Scientist: The target is a Suppressor of fused-like domain-containing protein from Pseudomonadota, possibly a single domain of it: MFQATYEARDAFYKTLGDVDSDVIAPLINPAFMGGPSWPNLRQAWKVIRRPESIIIVSDGLCDPFEDEKIPLGFRVEVCAEMVGTIENISGSWLFDLVHQVSQNVAYHGGFDQLIERYETVSTILPIPEAPSLFRNEQDEVGLVIGFPAKTIPKGFDTPFGFVKLLVVTLLHPKELAFIESGEEMEILRNQLVEKLQKTKTAHLCVTDRVSVIE

The starting minibinder is: MSEELRRILENLREIYERFKDRMTEEQREEFEELYEELEEFAEEAGEGFKDDRRFKRIMAKFFALLRKVEGNQ

Here is the predicted structure of the unmutated complex.
Amino acid sequence: MFQATYEARDAFYKTLGDVDSDVIAPLINPAFMGGPSWPNLRQAWKVIRRPESIIIVSDGLCDPFEDEKIPLGFRVEVCAEMVGTIENISGSWLFDLVHQVSQNVAYHGGFDQLIERYETVSTILPIPEAPSLFRNEQDEVGLVIGFPAKTIPKGFDTPFGFVKLLVVTLLHPKELAFIESGEEMEILRNQLVEKLQKTKTAHLCVTDRVSVIE
Amino acid sequence: MSEELRRILENLREIYERFKDRMTEEQREEFEELYEELEEFAEEAGEGFKDDRRFKRIMAKFFALLRKVEGNQ
Repeated sequence: MFQATYEARDAFYKTLGDVDSDVIAPLINPAFMGGPSWPNLRQAWKVIRRPESIIIVSDGLCDPFEDEKIPLGFRVEVCAEMVGTIENISGSWLFDLVHQVSQNVAYHGGFDQLIERYETVSTILPIPEAPSLFRNEQDEVGLVIGFPAKTIPKGFDTPFGFVKLLVVTLLHPKELAFIESGEEMEILRNQLVEKLQKTKTAHLCVTDRVSVIE
Repeated sequence: MSEELRRILENLREIYERFKDRMTEEQREEFEELYEELEEFAEEAGEGFKDDRRFKRIMAKFFALLRKVEGNQ
């Protein structure tokens, strides 16, 4: 079941662009620093290159649990896409973003169900090297998980079921504050996502994007 | 101080000893500053330390630093 999951995931990633032959894996197991375990106890990410952009994507959140006894893992993988190129991928803020979202998926365990219910999720994460326009005074950024990207399918089939690919994008402080401005955060988030989808960049993480909220 | 926080601090010292020769002088200084900040946090912390905003910020900086050290080939 691990091999069949790997083959289905790899085939899907190859449809998104040119997949680098090397995976990114941590030299230091995050569990030593209180981090969560993934289904396969190994954590990995892949780089997918497009003509004008780069995608960083998790490569193991949907692996089988318990030595191939429980399929689909967390039933998701997560990614983010940025315009341009990155010289040092593993040291980049884009990798830090995808890495931390991956750890949040593993720590909480229920993102598949949250996305099924709400379509998107928003949160705050400490990303100390994120673009300054997106950071607060504590080096935190707001973000949306599960953003409906036009050029990235919502997931892929395996022999054991469907796996969601959750696209992550950054929010300006004003955009996060808009979502948090009322009791109906799901509705406000959906309104924000619709506005973002009308922009030139849509899901793309760009350093100079202006807020869609005044 | 919780036993898990003690173990994290011990593991970070082992990581420093393993990787210090791959660090620049600035990276060693940053590691030491973060370690002292984590020690100070640990003296005040309770059992819910993983949800604490200060802890999350300190650890995010450690992870970012160590990823850069990995790239110092």

What is the site like?

Colleague: It spans the target's L27 to G34 stretch, helical residues between S90 and H108, and strand and loop residues between I124 and E140. The starting binder has no reliable placement on the target. All structures and outcomes here are computed predictions, untested by experiment.

Scientist: Would the A64L variant outcompete the starting binder?

Colleague: Yes, by a wide predicted margin, so it becomes the incumbent. The binder now settles into a defined pose, with L64 on its third helix resting against target E129. Leucine probably reaches nonpolar surface that alanine is too short to cover, such as the carbon stem of that glutamate.

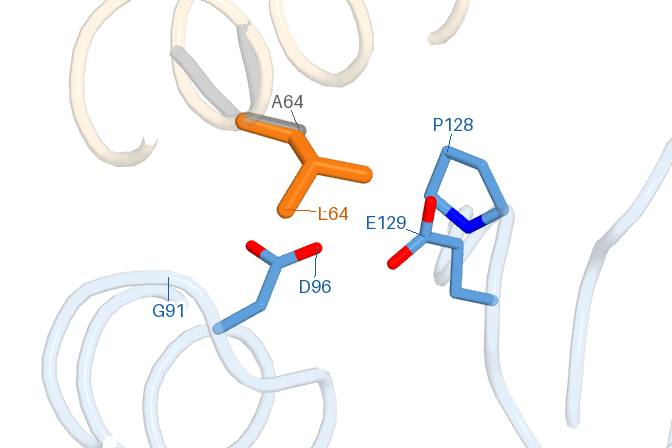
A64L in orange, the old side chain in gray, and target G91, D96, P128 and E129 in blue. Only one of the repeated predictions is pictured each time, with dashes for its possible hydrogen bonds; the text goes by what most predictions agree on, which may be fewer bonds.

Scientist: What consequence does F55Y have for binding?

Colleague: Predicted binding becomes stronger, and Y55 is carried forward. F55 makes no lasting contact, and the tyrosine only grazes target M33. Elsewhere, binder K50 gains target Y107, binder F63 gains target P30, and binder E70 hydrogen-bonds to the target's I28 backbone. The benefit may be indirect, through better seating.

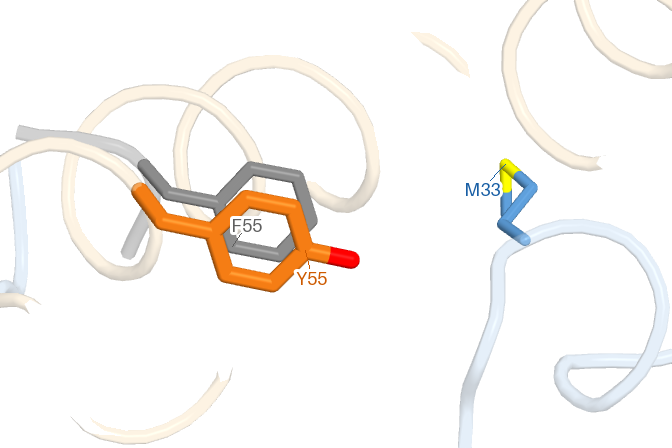
F55Y beside target M33.

Scientist: Does R53K/F63Y/R67M improve affinity?

Colleague: No, predicted affinity drops steeply, and the pose becomes uncertain. In the incumbent, R53 forms a salt bridge with target E140, and F63 lies against target P30, M33 and H99. Binder R67 pairs with target D96, leans on F95 and hydrogen-bonds to the S90 backbone. Methionine cannot replace those polar bonds, which makes R67M a suspect, but the substitutions can't be separated.

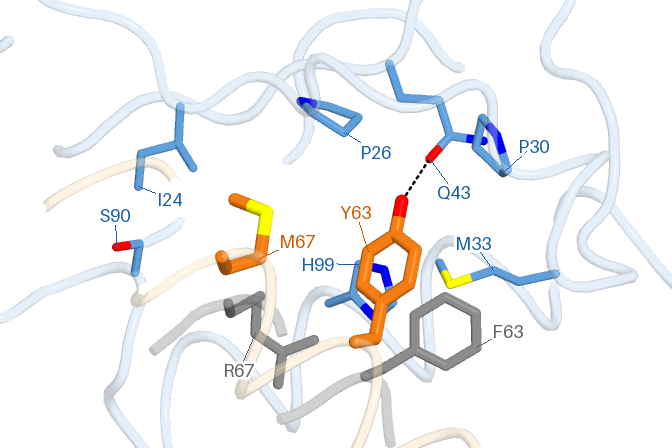
R67M and F63Y with target residues including P30, M33, S90 and H99.

Scientist: How does R53Q/R57K/K61A change affinity?

Colleague: It probably lowers it a great deal. Neutral Q53 gives up the salt bridge to target E140, and A61 loses the lysine's contact with target P128. K57 engages target P126 and the Q138 backbone, where arginine only brushes both residues, but that apparently cannot offset the losses.

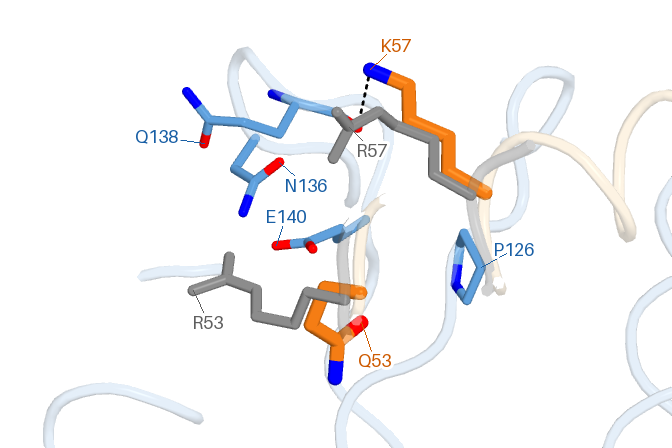
R57K and R53Q near target P126, N136, Q138 and E140.

Scientist: Characterise the binding outcome of D51E.

Colleague: Essentially unchanged binding is predicted, so the incumbent stays. In its binder loop, D51 only skims target Y107 and H108, and glutamate skims Y107 alone. The charge is conserved, and the extra length finds no firm partner.

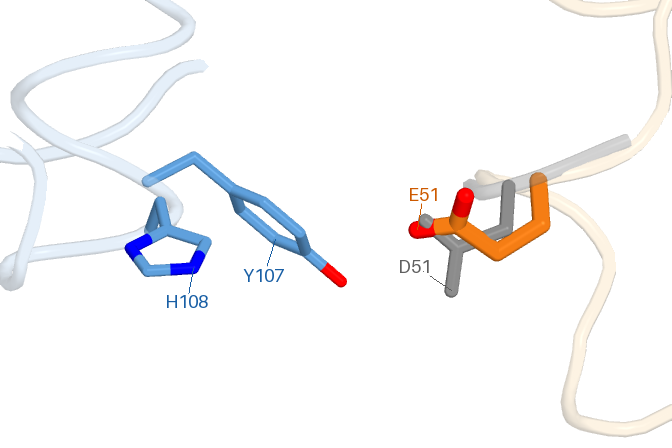
D51E near target Y107 and H108.

Scientist: Would L64R outcompete the incumbent?

Colleague: No, it would plausibly lose heavily. In the incumbent, L64 rests on both target P128 and E129. Arginine keeps only P128 and forms no salt bridge with the glutamate. Binder R57 gains target P126, while binder R67 stops packing against target D96. This spot seems to prefer a compact hydrophobic group, despite the acids nearby.

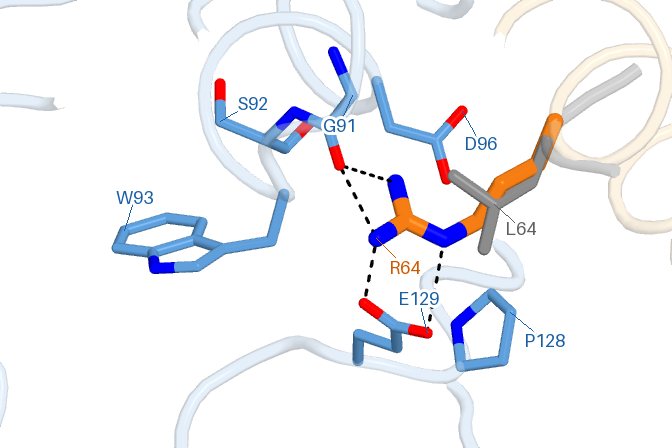
L64R among target residues including G91, D96, P128 and E129.

Scientist: What does E70A do to binding?

Colleague: Little or nothing in the predictions, and it isn't kept. Alanine still touches target L27 but loses the glutamate's hydrogen bonds to the L27 and I28 backbone. Binder F63 and L66 also lose contacts, while binder E14 and I15 gain target F32 and R57 gains target P126. Either these shifts balance out, or those hydrogen bonds are worth little more than the bonds to water they replace.

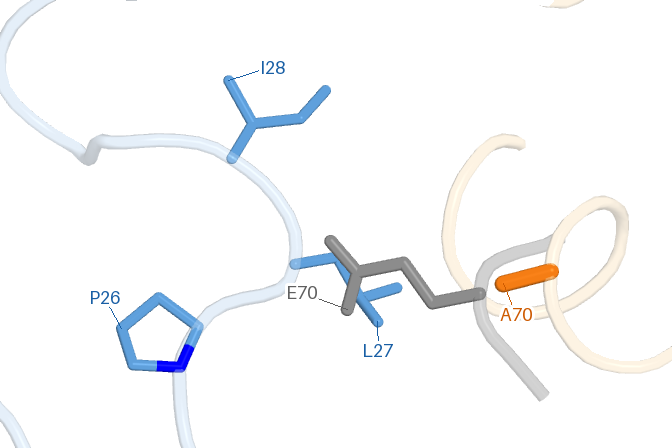
E70A beside target P26, L27 and I28.

Scientist: Can you tell me whether A60V improves affinity?

Colleague: No, modelled affinity falls sharply. Alanine sits against target P126, and valine reaches Q100 and P128 too. Yet binder R67 loses its packing on target D96, and binder E70 its bond to the target's I28 backbone. The branched side chain may wedge the helix out of position, and valine is also a poorer helix former. Touching more residues need not mean fitting better.

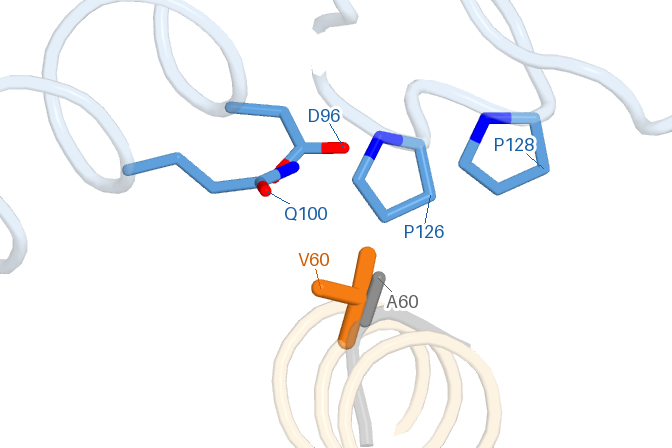
A60V facing target D96, Q100, P126 and P128.

Scientist: How does E37D/F63Q/N72Q affect affinity?

Colleague: It probably raises it, and this variant becomes the incumbent. Binder positions 37 and 72 have no stable target contact before or after. Q63 only grazes target M33 and H99, giving up the phenylalanine's packing there and on P30. Binder E70 loses its backbone hydrogen bonds, but binder R57 gains target P126 and a salt bridge to E140. The helix may settle more favorably toward E140, though no single substitution can take the credit.

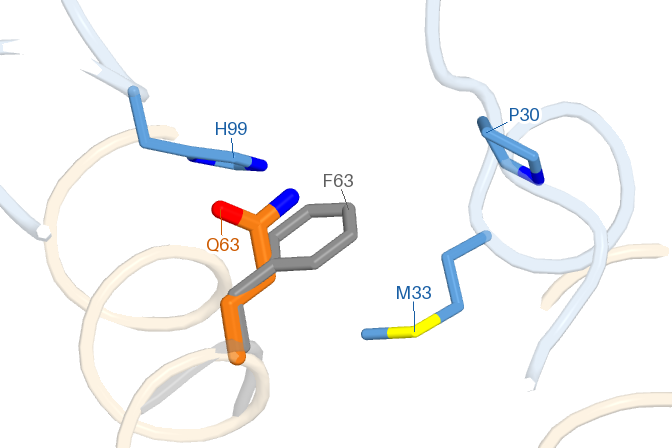
F63Q near target P30, M33 and H99.

Scientist: How would you describe the outcome of E25P?

Colleague: Predicted binding is about the same, and the incumbent stands. Neither residue engages the target from this position in the binder's second helix. Proline often disrupts helices, but may be tolerated near the start of one.

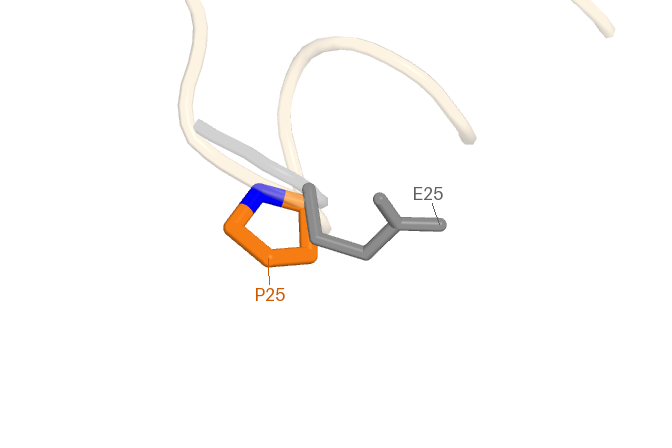
E25P, with no target residue close enough to draw.

Scientist: Would L12K/Y55A/L64K beat the incumbent?

Colleague: No, it is expected to lose badly, with no dependable pose left. L12 normally packs against target M33, Y55 brushes that same methionine, and L64 covers target P128 and E129. Putting charges in place of leucines plausibly spoils both nonpolar contacts, though removing the tyrosine could matter too.

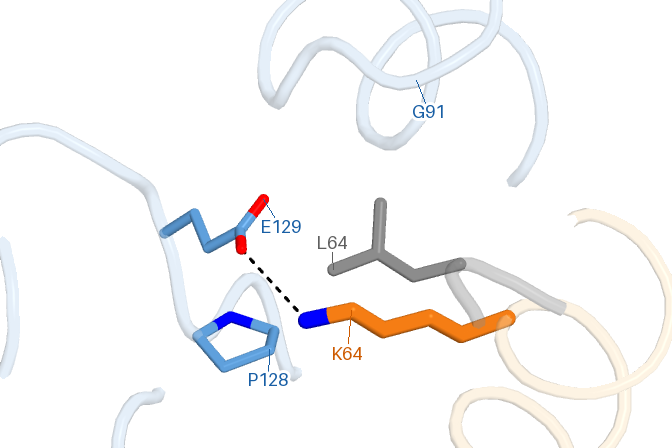
L64K near target G91, P128 and E129.

Scientist: What consequence does D51E/K61R/F62L have?

Colleague: Binding is predicted to strengthen, making this the new incumbent. E51 still skims target Y107 and H108, and R61 rests on target P128 as lysine does. L62 loses the phenylalanine's faint touch on target M33, and binder I15 loses M33 as well. These contacts don't explain the gain. D51E alone looks neutral on an earlier incumbent, which points tentatively to the other substitutions or the combination.

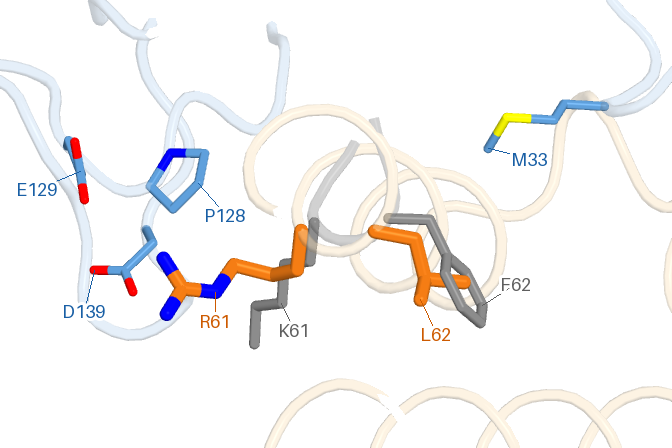
K61R and F62L with target M33, P128, E129 and D139.

Scientist: Does E70Q improve affinity?

Colleague: No, computed affinity holds about steady, so E70 stays. Both side chains lie against target L27. Together with the alanine result, this suggests that position 70 has no need of a negative charge.

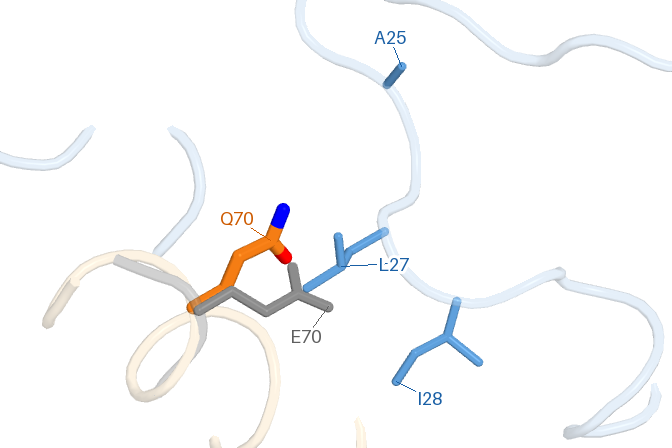
E70Q beside target A25, L27 and I28.

Scientist: How does I8L change affinity?

Colleague: It probably lowers it substantially. I8, on the binder's first helix, fits against target M33 and G34, whereas leucine keeps only M33. Binder K50 also loses target G34 and binder Q63 loses target M33, although binder I15 gains target F32. These side chains are isomers, so shape is the likely cause: isoleucine branches nearer the backbone and seems to suit this loop better.

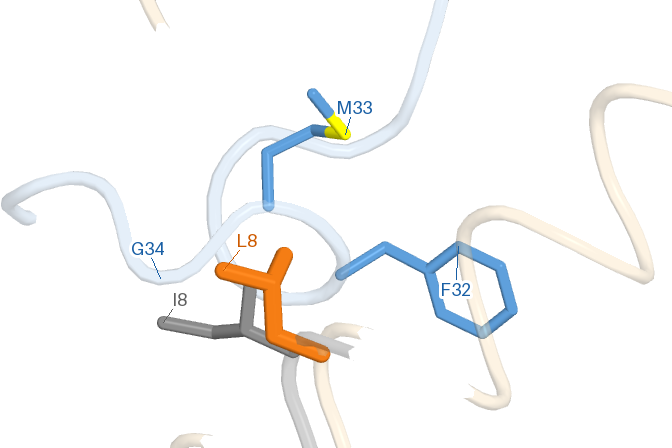
I8L beside target F32, M33 and G34.

Scientist: Characterise the outcome of K68M.

Colleague: Impaired binding is predicted, and the lysine is retained. K68 forms a salt bridge with target E129, while methionine merely brushes target G91. Binder I15 regains target M33, apparently without compensating. Methionine is similar in length but neutral, so the charge is probably what counts here.

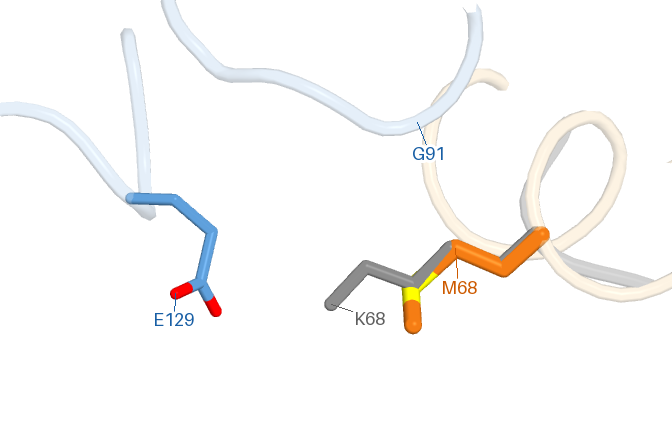
K68M near target G91 and E129.

Scientist: Would E4L/M59L/R61A outcompete the incumbent?

Colleague: No, it would plausibly fall far behind. L4 loses the glutamate's light touch on target G34, L59 keeps the methionine's contact with target M33, and A61 scarcely reaches target P128, where arginine packs. Binder K68 gains target G91. Uncovering P128 is a reasonable explanation, since the earlier variant containing A61 also fares poorly, but neither isolates it.

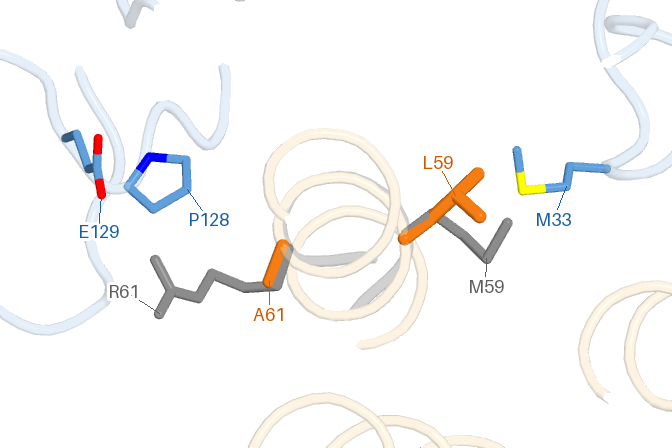
R61A and M59L with target M33, P128 and E129.

Scientist: What does N11E/R61L/L64Q do to binding?

Colleague: Modelled binding becomes much weaker, and the pose shifts. E11 still touches target F32 but loses the asparagine's hydrogen bond to its backbone; glutamate lacks the amide's donor group. L61 and Q64 come away from target P128 and E129, respectively. Binder I8 and L12 slide off target M33 toward F32 and I28. With both sides of the interface disturbed, the blame can't be apportioned.

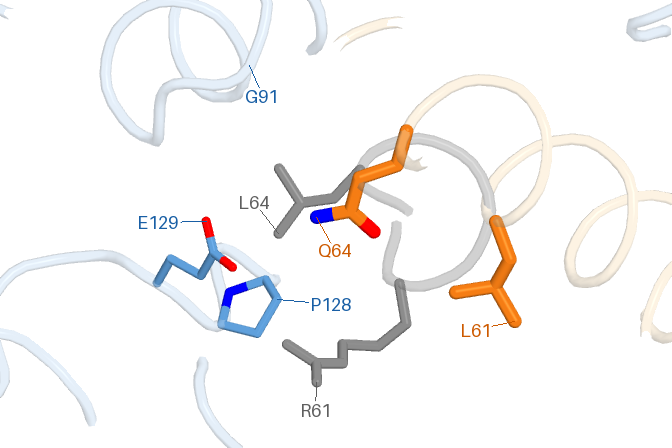
L64Q and R61L near target G91, P128 and E129.

Scientist: Is affinity improved by E51P/K56M/Q63E?

Colleague: No, it is predicted to drop greatly, and the binder moves. P51 lies on target G34, away from Y107 and H108. M56 leaves the lysine's place on target P126 for P36 and Y107. E63 trades target M33 for P26, L27 and H99, hydrogen-bonding to the L27 and I28 backbone. Meanwhile binder I8, N11 and F19 lose target G34, F32 and I28, respectively. The new contacts seem to belong to a poorer arrangement overall.

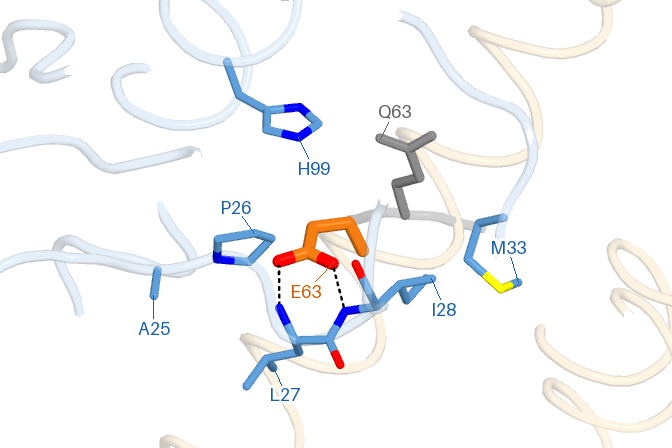
Q63E with target residues including P26, L27, I28, M33 and H99.

Scientist: Which design comes out best overall?

Colleague: The one carrying E37D/D51E/F55Y/K61R/F62L/F63Q/A64L/N72Q. It has a confidently modelled interface and is predicted to bind far better than the start.

Its sequence is: MSEELRRILENLREIYERFKDRMTEEQREEFEELYEDLEEFAEEAGEGFKEDRRYKRIMARLQLLLRKVEGQQ

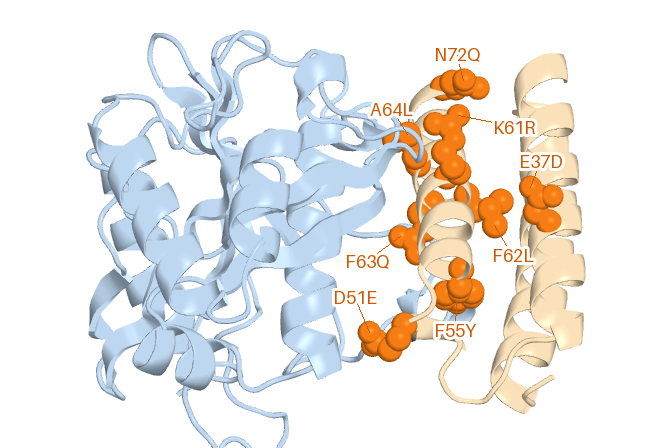
The final complex, with the target pale blue, the binder pale orange and side chains that differ from the start as orange spheres.

Scientist: So what does this target want from a binder?

Colleague: The predictions favor a closely fitted, largely nonpolar face on the target's I28 to G34 stretch. Binder I8, L12 and M59 gather around target M33, binder I15, F19 and L66 cover target I28, and binder N11 hydrogen-bonds to the target's F32 backbone. Of these, only I8 is varied alone, and even leucine is a poor replacement.

Along the target's P126 to E129 stretch, they favor a small alanine at binder position 60 and leucine at 64, probably helped by the long stems of binder K56 and R61 against the prolines.

They also favor positive charges facing the target's acids: binder K68 with E129, R53 and R57 with E140, and R67 with D96. K68 has the most direct support, as the others change only in combinations. Tyrosine is preferred to phenylalanine at binder position 55, while 25 and 70, and the choice of acid at 51, look forgiving.

The changes to avoid are added bulk at 60, a charged or polar residue at 64, a reshaped side chain at 8, and loss of the salt bridges. New contacts are not expected to help when they displace the binder from the ones it already has.